# Nanobody design review: Minor capsid protein

Target, Minor capsid protein: MSVFDYNRSRTTVDRLFHKFGQSGTLIRTSNSGSSWDPDVTNDTYPCQLVVLSYSAKDIDGTLIKSGDKQVYVSPIGLKIEPETTDKLIIHGKENTIVSVLEFRPADPVVYYECQCRL

Starting nanobody, numbered sequentially along the chain: EVQLVESGGGLVQAGGSLRLSCAASGFTVSNADMDWYRQAPGKQRVVVASIAAEGYPYYSNSVKGRFTISRDNAKNTVYLQMNSLKPEDTAVYYCAALVVDWEADVITKYWGQGTQVTVSS

Backbone model:
């Protein structure tokens, strides 16, 4: 078995995005200037999201805070890979990506799991 | 209340074996996608094995042929049998569950606390 069986794994993931998927926007900030004379640009990337909640027992006030969202981001049609400090627009509100986990048993990635904070 | 409790970690020499257990409560493991992730020091947490609700197992290339995920529905427990262990398998191993209530439109991913596996050369 040289490859992960994406059809069976994607059936669950496809159902999640089909039923719960929503449009979001990934924003990456870059500075082509200097710290004393910045030239900041924000690049935007449309994406598909599924929003989950962290369970109450996972909320520890340090790594995972009350109000944090776990967000699945589809790689389909996405030109960049989400990174920490990127912004993610969810329901019109800007969140910061605090951490990213990839569900990538083999290439390519199946989805990104992003911890998002207002 | 959903809980995932990992056990079975420890110190083992290269070439050895360990069996990790993830005891679940608050949901039925056969109704969830169950995963094992690991996180080595200074690295991101990555999935190494997954068993879908339908019972099909999936493995990362780094562990395929050495690790086996399984579940015992009567005990509501998921296992990771780790054979031919290598020093690069040293990590904290986490059990995770993706639980979807399709009728209530609720999606929750649950995590265990983790169990340390250390493989000495």
């Amino acid at each position: 078995m040289s490859v992960f069986d994406y059809n069976r794994s994607r059936t669950t993931v496809d159902r999640l995005f089909h039923k719960f998927g929503q449009s979001g926007t990934l924003i990456r900030t870059s500075n082509s200037g200097s710290s004393w004379d910045p030239d900041v640009t924000n690049d935007t990337y449309p994406c598909q999201l599924v929003v989950l909640s962290y369970s109450a027992k996972d909320i520890d006030g340090t790594l995972i805070k009350s109000g944090d969202k776990q967000v699945y981001v589809s790689p389909i049609g996405l030109k960049i890979e989400p990174e920490t400090t990127d912004k993610l627009i969810i329901h019109g509100k800007e969140n910061t990506i605090v951490s990213v986990l990839e569900f990538r048993p083999a290439d390519p990635v199946v989805y990104y799991e992003c911890q998002c904070r207002l | 209340e959903v809980q995932l409790v990992e056990s079975g970690g420890g110190l083992v020499q290269a070439g050895g074996s360990l069996r990790l257990s993830c005891a679940a409560s608050g949901f039925t493991v056969s109704n969830a996608d169950m995963d094992w992730y690991r996180q080595a020091p200074g690295k991101q947490r990555v999935v190494v094995a997954s068993i879908a609700a339908e019972g099909y197992p999936y493995y990362s290339n780094s562990v395929k042929g050495r690790f086996t995920i399984s579940r015992d529905n009567a005990k509501n427990t998921v296992y990771l049998q780790m054979n031919s262990l290598k020093p690069e398998d040293t990590a904290v191993y986490y059990c995770a569950a993706l639980v979807v209530d399709w009728e209530a439109d609720v999606i929750t991913k649950y995590w265990g606390q983790g169990t340390q596996v250390t493989v000495s050369s």

All structures here are predicted, and every binding outcome is computed from them rather than measured.

## Design 1

The binder edits are Tyr58 to Phe in CDR2 and Lys109 to Ile in CDR3. Tyr58 rests against target Asp5 and Ser9, while Lys109 forms a salt bridge with target Glu113. By the model, this design is far less likely to bind than the start. It has no reliable placement, possibly because the charge pair is lost, though neither edit is isolated.

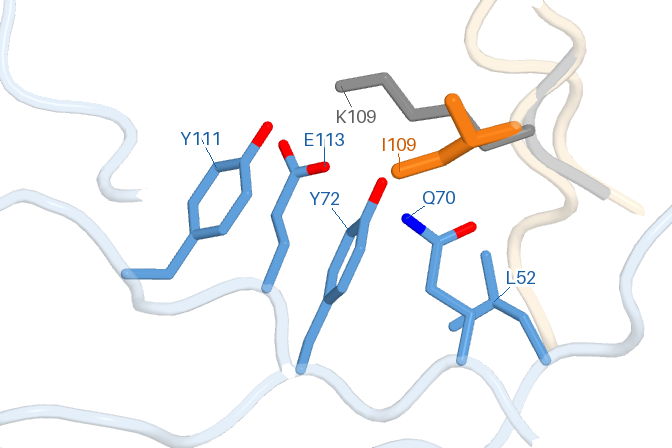
Lys109 to Ile, overlaid on the earlier pose, with the old side chain gray, the new orange, and target residues including Tyr72 and Glu113 blue. In every panel, a dashed line is a polar contact in that particular model; the text follows the consensus of the predictions, so the two can differ.

## Design 2

Binder Lys109 to Tyr alone replaces the partner of target Glu113. Predicted binding becomes far less likely, and no dependable complex emerges. Tyrosine can hydrogen bond but lacks a positive charge, which this acidic spot on a target strand probably needs.

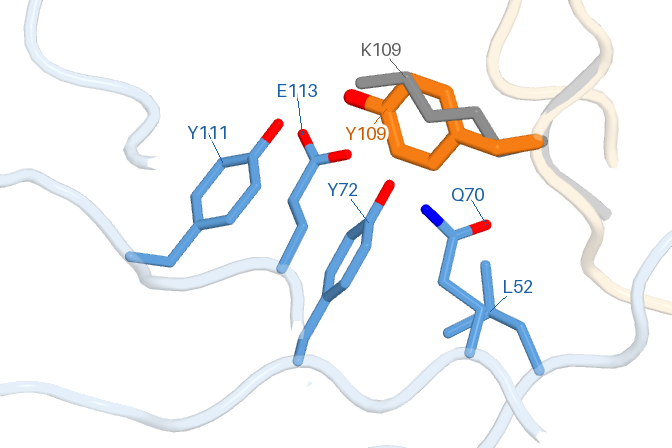
Lys109 to Tyr, overlaid on the earlier pose near target Tyr72 and Glu113.

## Design 3

The binder takes Val29 to Ile, Trp102 to Phe and Asp105 to Gly. Val29 has no lasting target contact. In CDR3, Trp102 covers target Arg15, Leu16, Lys19 and Phe20, and Asp105 pairs with that lysine and touches Phe20. The model finds binding far less likely and cannot settle on a placement. A smaller ring and a missing carboxylate plausibly loosen the hold on this helix.

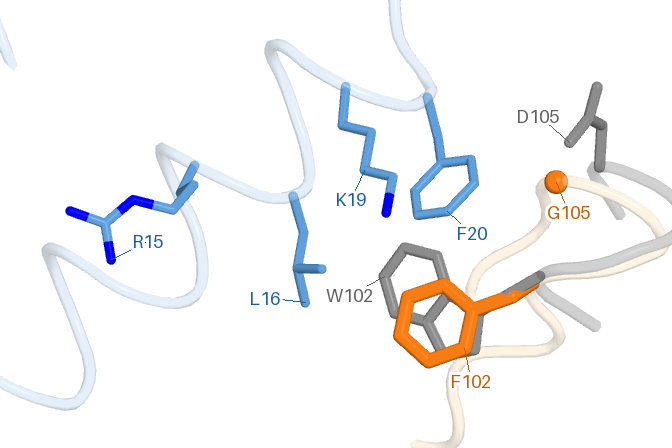
Trp102 to Phe and Asp105 to Gly beside target Arg15, Leu16, Lys19 and Phe20.

## Design 4

CDR3 receives Leu98 to Lys, Ile107 to Pro and Lys109 to Tyr. Leu98 touches target Tyr72, Ile107 sits against target Leu16, Phe20 and Leu52, and Lys109 pairs with target Glu113. The result is much less likely to bind, by the model, with no trustworthy contacts. The Lys109 edit is damaging alone, so the cost of the others is unknown.

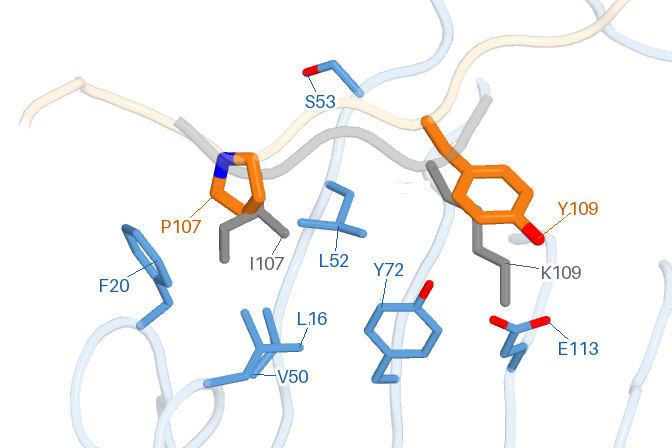
Ile107 to Pro and Lys109 to Tyr near target Leu16, Phe20, Leu52 and Glu113.

## Design 5

Binder Tyr58 to Arg replaces the ring lying against target Asp5 and Ser9. The predicted chance of binding is about the same, and the edit is not kept. Arg58 meets target Pro105 instead, suggesting that the original contacts are replaceable.

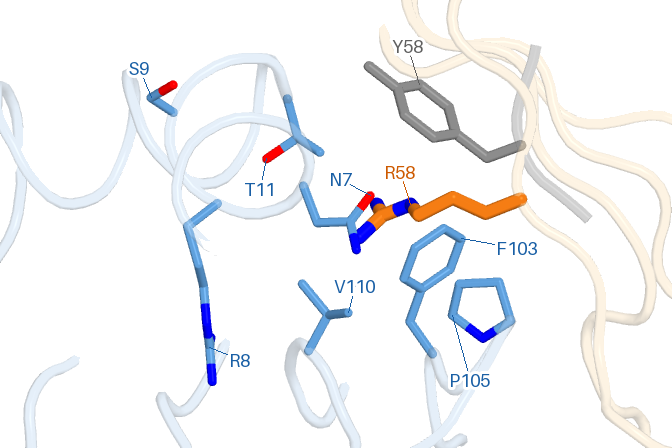
Tyr58 to Arg near target Arg8, Ser9 and Pro105.

## Design 6

Binder Asp33 to Leu comes with Thr108 to Met and Lys109 to His. Asp33, in CDR1, hydrogen bonds to target Thr12, Thr108 grazes target Ser53, and Lys109 pairs with target Glu113. Binding is far less likely in the model, which leaves the placement unresolved. Leucine's side chain cannot hydrogen bond and histidine is mostly neutral, so either could contribute.

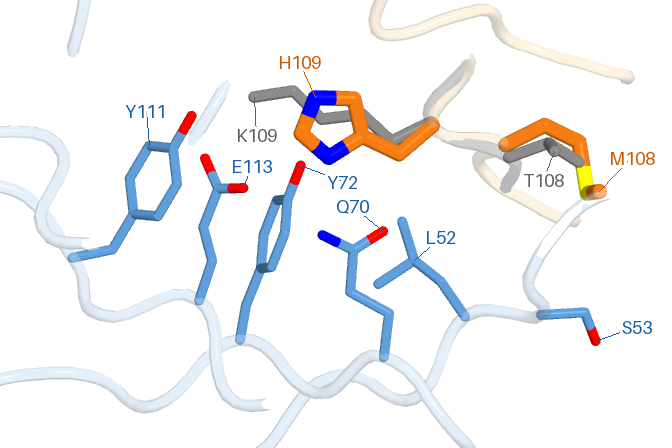
Lys109 to His and Thr108 to Met, overlaid on the earlier pose near target Ser53 and Glu113.

## Design 7

The binder edits are Tyr56 to Thr and Tyr110 to Gly. Tyr56, in CDR2, lies along target Arg8 and hydrogen bonds to it, while Tyr110, in CDR3, contacts target Ser55. The model rates this design far less likely to bind. No reliable contacts explain why, though glycine may make the backbone beside binder Lys109 too flexible.

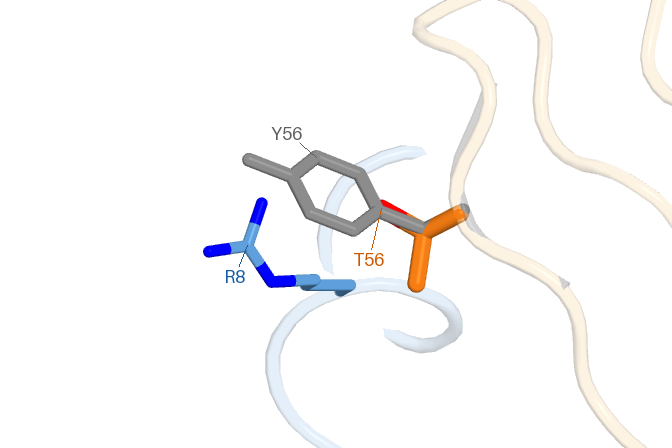
Tyr56 to Thr, overlaid on the earlier pose beside target Arg8.

## Design 8

Binder Asp33 to Arg replaces the hydrogen bond partner of target Thr12, and Ile107 to Pro alters the residue against target Leu16, Phe20 and Leu52. The computed likelihood of binding falls steeply, and the arrangement is uncertain. The bulky charge reversal or proline's backbone constraint could each be responsible.

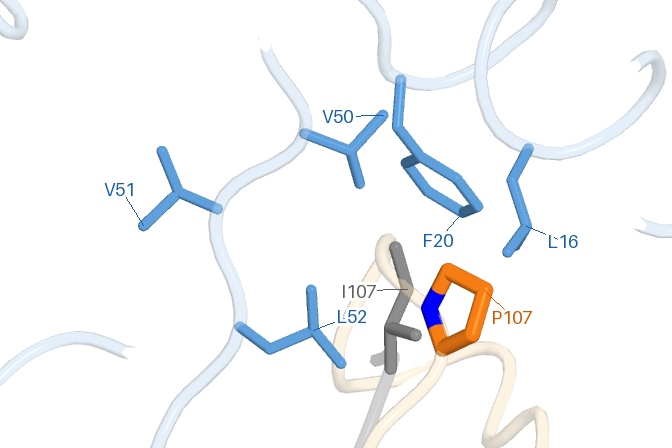
Ile107 to Pro, overlaid on the earlier pose near target Leu16, Phe20 and Leu52.

## Design 9

Asp33 to Tyr and Leu98 to Val change the binder residues that meet target Thr12 and Tyr72, respectively. This pair is less likely to bind, by the model, and yields no firm placement. Tyrosine may crowd the target helix, or valine may fall short of the target's aromatic ring.

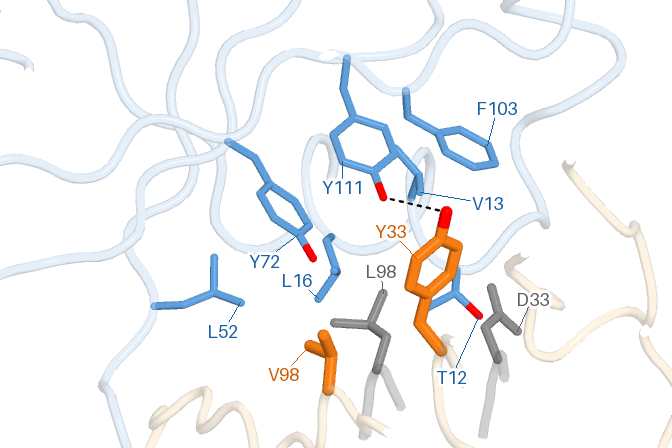
Asp33 to Tyr and Leu98 to Val near target Thr12, Leu16 and Tyr72.

## Design 10

Binder Lys109 to Ser puts a small polar residue in place of the salt bridge to target Glu113. Modelled binding is far less likely, with no convincing complex. Since both serine and tyrosine fail here, lysine's combination of charge and reach seems to matter.

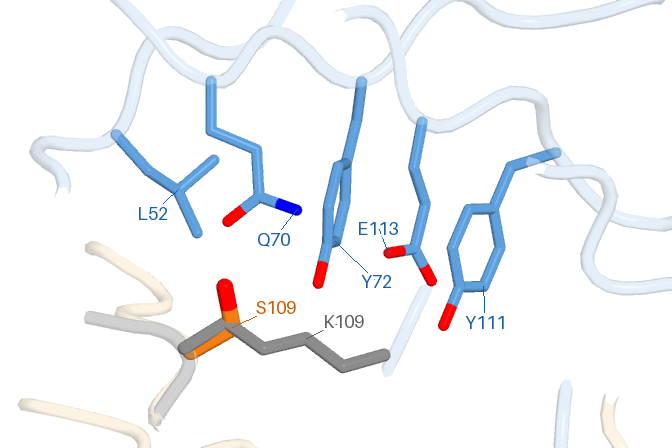
Lys109 to Ser, overlaid on the earlier pose near target Tyr72 and Glu113.

## Design 11

Binder Asp33 to Tyr returns with Val100 to Ile. Asp33 hydrogen bonds to target Thr12, and Val100, in CDR3, touches target Leu16. The model judges binding far less likely and offers no dependable contacts. Both edits add bulk against the same helix, so crowding is a possible cause.

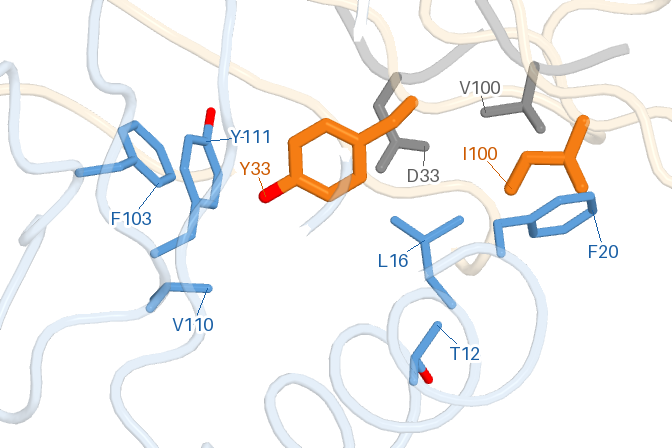
Asp33 to Tyr and Val100 to Ile near target Thr12, Leu16 and Phe20.

## Design 12

The binder takes Asp35 to Tyr, Tyr56 to Asn and Tyr58 to Met. Asp35, in CDR1, skims target Phe103, Tyr56 hydrogen bonds to target Arg8, and Tyr58 meets target Asp5 and Ser9. By the model, binding is about as likely as before, so the start remains the best design so far.

Tyr35 now rests on target Phe103, Asn56 has no lasting contact, and Met58 only brushes target Thr11 and Pro105. Binder Gln44, Val100 and Lys109 gain target Leu101, Phe20 and Tyr72, respectively, while Val100 and Trp102 leave target Leu16. The gains and losses may cancel.

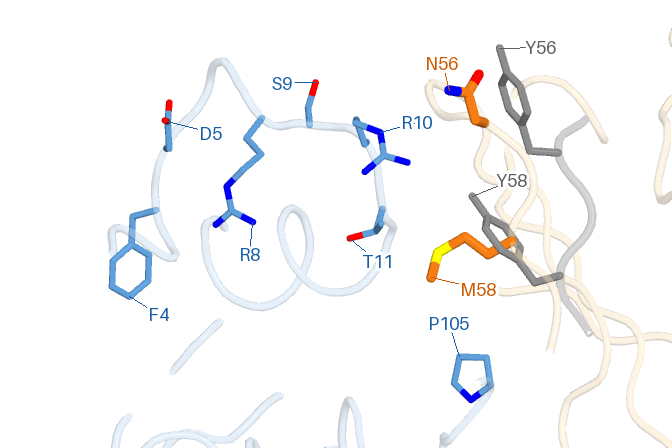
Tyr58 to Met and Tyr56 to Asn near target Asp5, Arg8, Ser9 and Pro105.

## Design 13

Binder Ala52 to Ser joins Asp105 to Leu and Lys109 to Tyr. Ala52 makes no regular contact, whereas Asp105 and Lys109 form salt bridges with target Lys19 and Glu113. The design is predicted to be far less likely to bind, and its placement is unclear. Both charge pairs are removed, although the Lys109 edit could suffice.

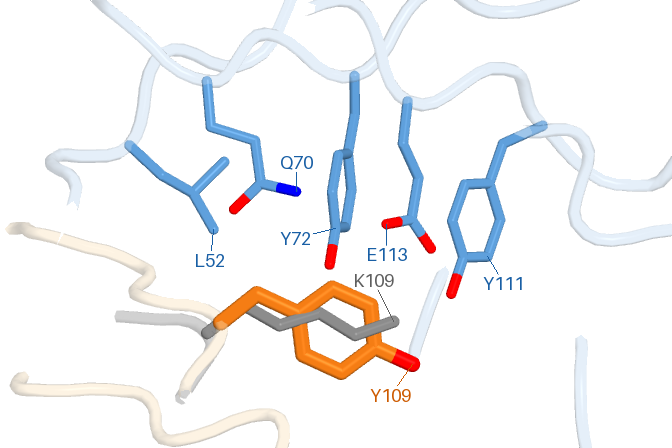
Lys109 to Tyr, overlaid on the earlier pose beside target Gln70, Tyr72 and Glu113.

## Design 14

The binder edits are Ala52 to Pro and Ile107 to Ala. Ala52, in CDR2, has no lasting contact, and Ile107 touches target Leu16, Phe20 and Leu52. The model finds this design more likely to bind, and both edits carry forward.

Pro52 also lacks a lasting contact, and Ala107 keeps only target Leu52, so the contacts do not explain the gain. Proline might stiffen CDR2 helpfully, but neither edit is tested alone.

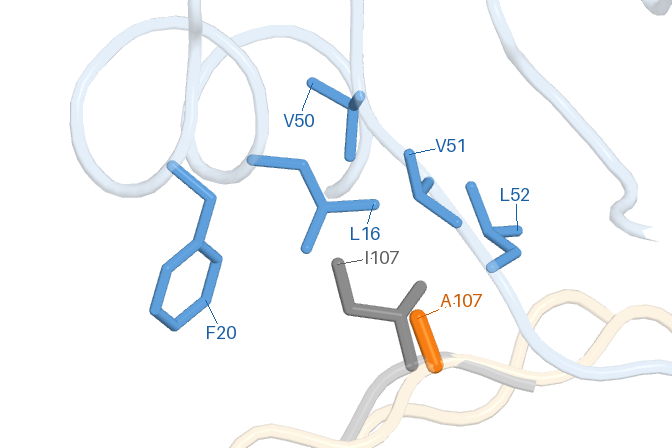
Ile107 to Ala near target Leu16, Phe20 and Leu52.

## Design 15

Binder Asp33 to Ile, Lys109 to Asn and Tyr110 to Trp replace the partners of target Thr12, Glu113 and Ser55, respectively. Against the new best design so far, predicted binding is much less likely. No reliable complex forms, and losing the lysine's charge is again a plausible cause, perhaps compounded by the other edits.

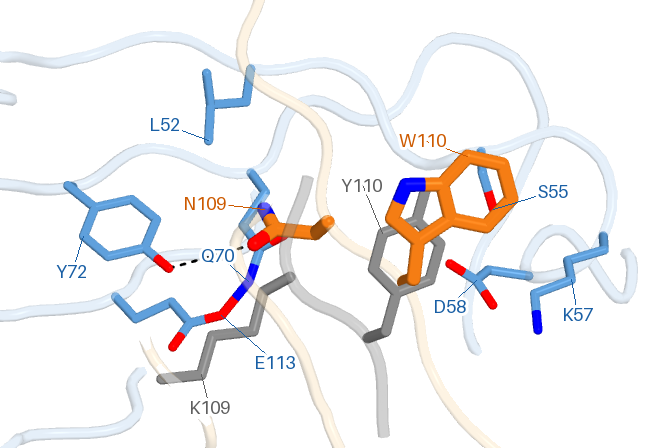
Lys109 to Asn and Tyr110 to Trp near target Ser55, Tyr72 and Glu113.

## Design 16

The sole binder edit is Tyr58 to Leu. In the best design so far, Tyr58 hydrogen bonds to target Arg8 and lies against Arg8, Phe103 and Pro105. Binding becomes more likely, by the model, and the edit is kept.

Leu58 retains target Pro105, and binder Ser50 now reaches target Phe103. A compact hydrophobic side chain may fit this nonpolar patch more comfortably, with no need for the hydrogen bond.

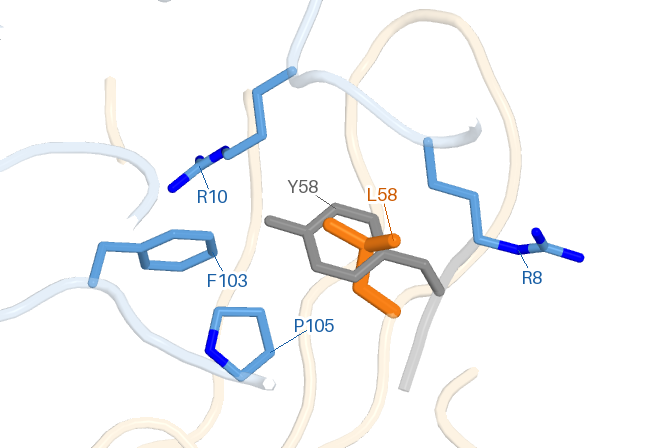
Tyr58 to Leu near target Arg8, Phe103 and Pro105.

## Design 17

Binder Asp35 to Ser accompanies Trp102 to Leu. Asp35 grazes target Phe103, while Trp102 spans target Arg15, Leu16, Lys19 and Phe20, with a backbone hydrogen bond to Lys19. The model makes this design far less likely to bind.

Ser35 keeps the glancing contact, but Leu102 touches only target Lys19. Binder Val100 shifts from target Leu16 to Phe20, and binder Lys109 gains a hydrogen bond to target Tyr72. Losing tryptophan's broad cover of the helix is the likelier cause, though it is not isolated.

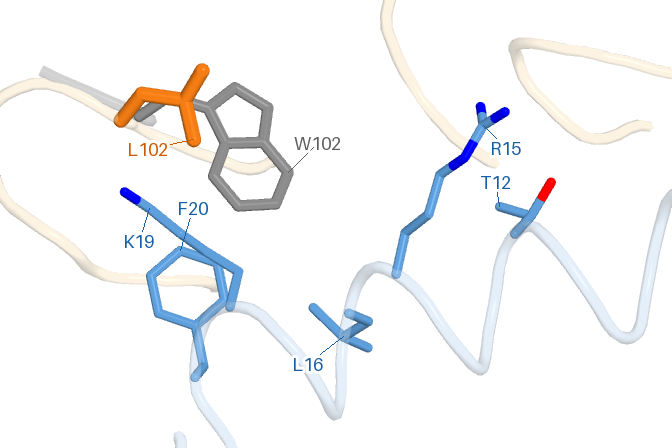
Trp102 to Leu beside target Arg15, Leu16, Lys19 and Phe20.

## Design 18

The binder takes Ser50 to Gly, Val106 to Arg and Ala107 to Ile. Ser50 contacts target Phe103, and Val106 skims target Ser53. Ala107 by now touches target Leu16 and Leu52 and shares a backbone hydrogen bond with Ser53. This combination is more likely to bind, by the model, and all its edits carry forward.

Ile107 regains target Phe20 and adds further backbone hydrogen bonding to Ser53, which Arg106 only brushes. Gly50 has no lasting contact, while binder Leu58 gains target Phe103 and framework Tyr37 gains target Leu101. Fuller hydrophobic packing may explain the gain, but no single edit can be credited.

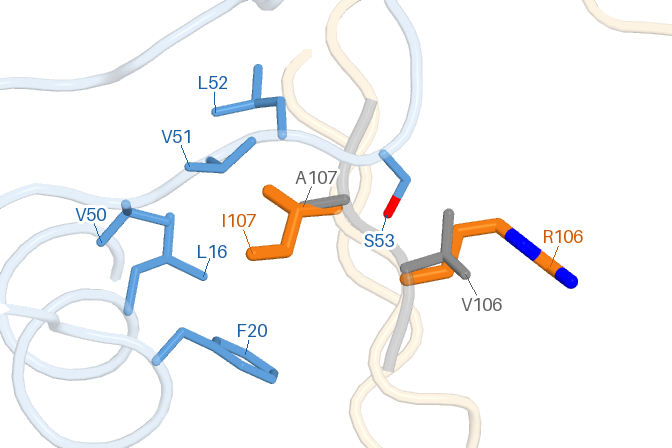
Ala107 to Ile and Val106 to Arg near target Leu16, Phe20, Leu52 and Ser53.

## Design 19

The binder edits are Arg106 to Val and Ile107 to Pro. Arg106 grazes target Ser53, while Ile107 hydrogen bonds to it through the backbone and sits against target Leu16, Phe20 and Leu52. Predicted binding is far less likely, and neither edit is kept.

Pro107 preserves the hydrophobic contacts but loses the hydrogen bonds. Binder Asp105 also leaves target Lys19 and Phe20, and binder Tyr37 leaves target Leu101. New contacts, including Val106 with target Leu52, do not compensate. Proline lacks a backbone NH, which probably disrupts the pairing with target Ser53, although the edits are not separated.

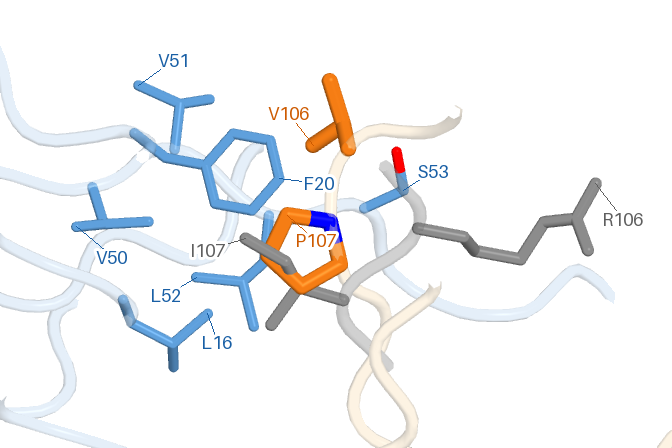
Ile107 to Pro and Arg106 to Val near target Phe20, Leu52 and Ser53.

## What the predictions favor

Design 18 is the best overall, with a confidently predicted interface, and is far more likely to bind than the start, by the model. Its net edits are Ser50 to Gly, Ala52 to Pro, Tyr58 to Leu and Val106 to Arg.

Final sequence: EVQLVESGGGLVQAGGSLRLSCAASGFTVSNADMDWYRQAPGKQRVVVAGIPAEGYPLYSNSVKGRFTISRDNAKNTVYLQMNSLKPEDTAVYYCAALVVDWEADRITKYWGQGTQVTVSS

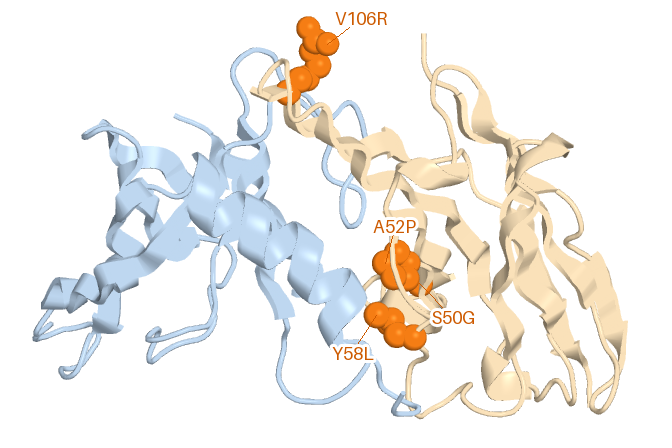
The final complex, with the target pale blue, the binder pale orange and side chains that differ from the start as orange spheres.

The predictions most clearly favor a long, positive side chain at binder position 109, with lysine facing target Glu113. On the target's helical surface they favor a broad aromatic Trp102, an acidic Asp105 opposite target Lys19, and a small hydrogen bonding Asp33 beside target Thr12, though this evidence comes from combined edits.

Hydrophobic contacts supply much of the rest. Binder Leu58 suits target Phe103 and Pro105, and the unedited framework residues Tyr37, Arg45 and Trp111 meet target Leu101. Binder position 107 tolerates alanine, but the best design uses isoleucine against target Leu16, Phe20 and Leu52, with its backbone bonded to Ser53. The predictions argue against neutralizing binder Lys109, shrinking Trp102, putting bulky residues at position 33 or placing proline at position 107.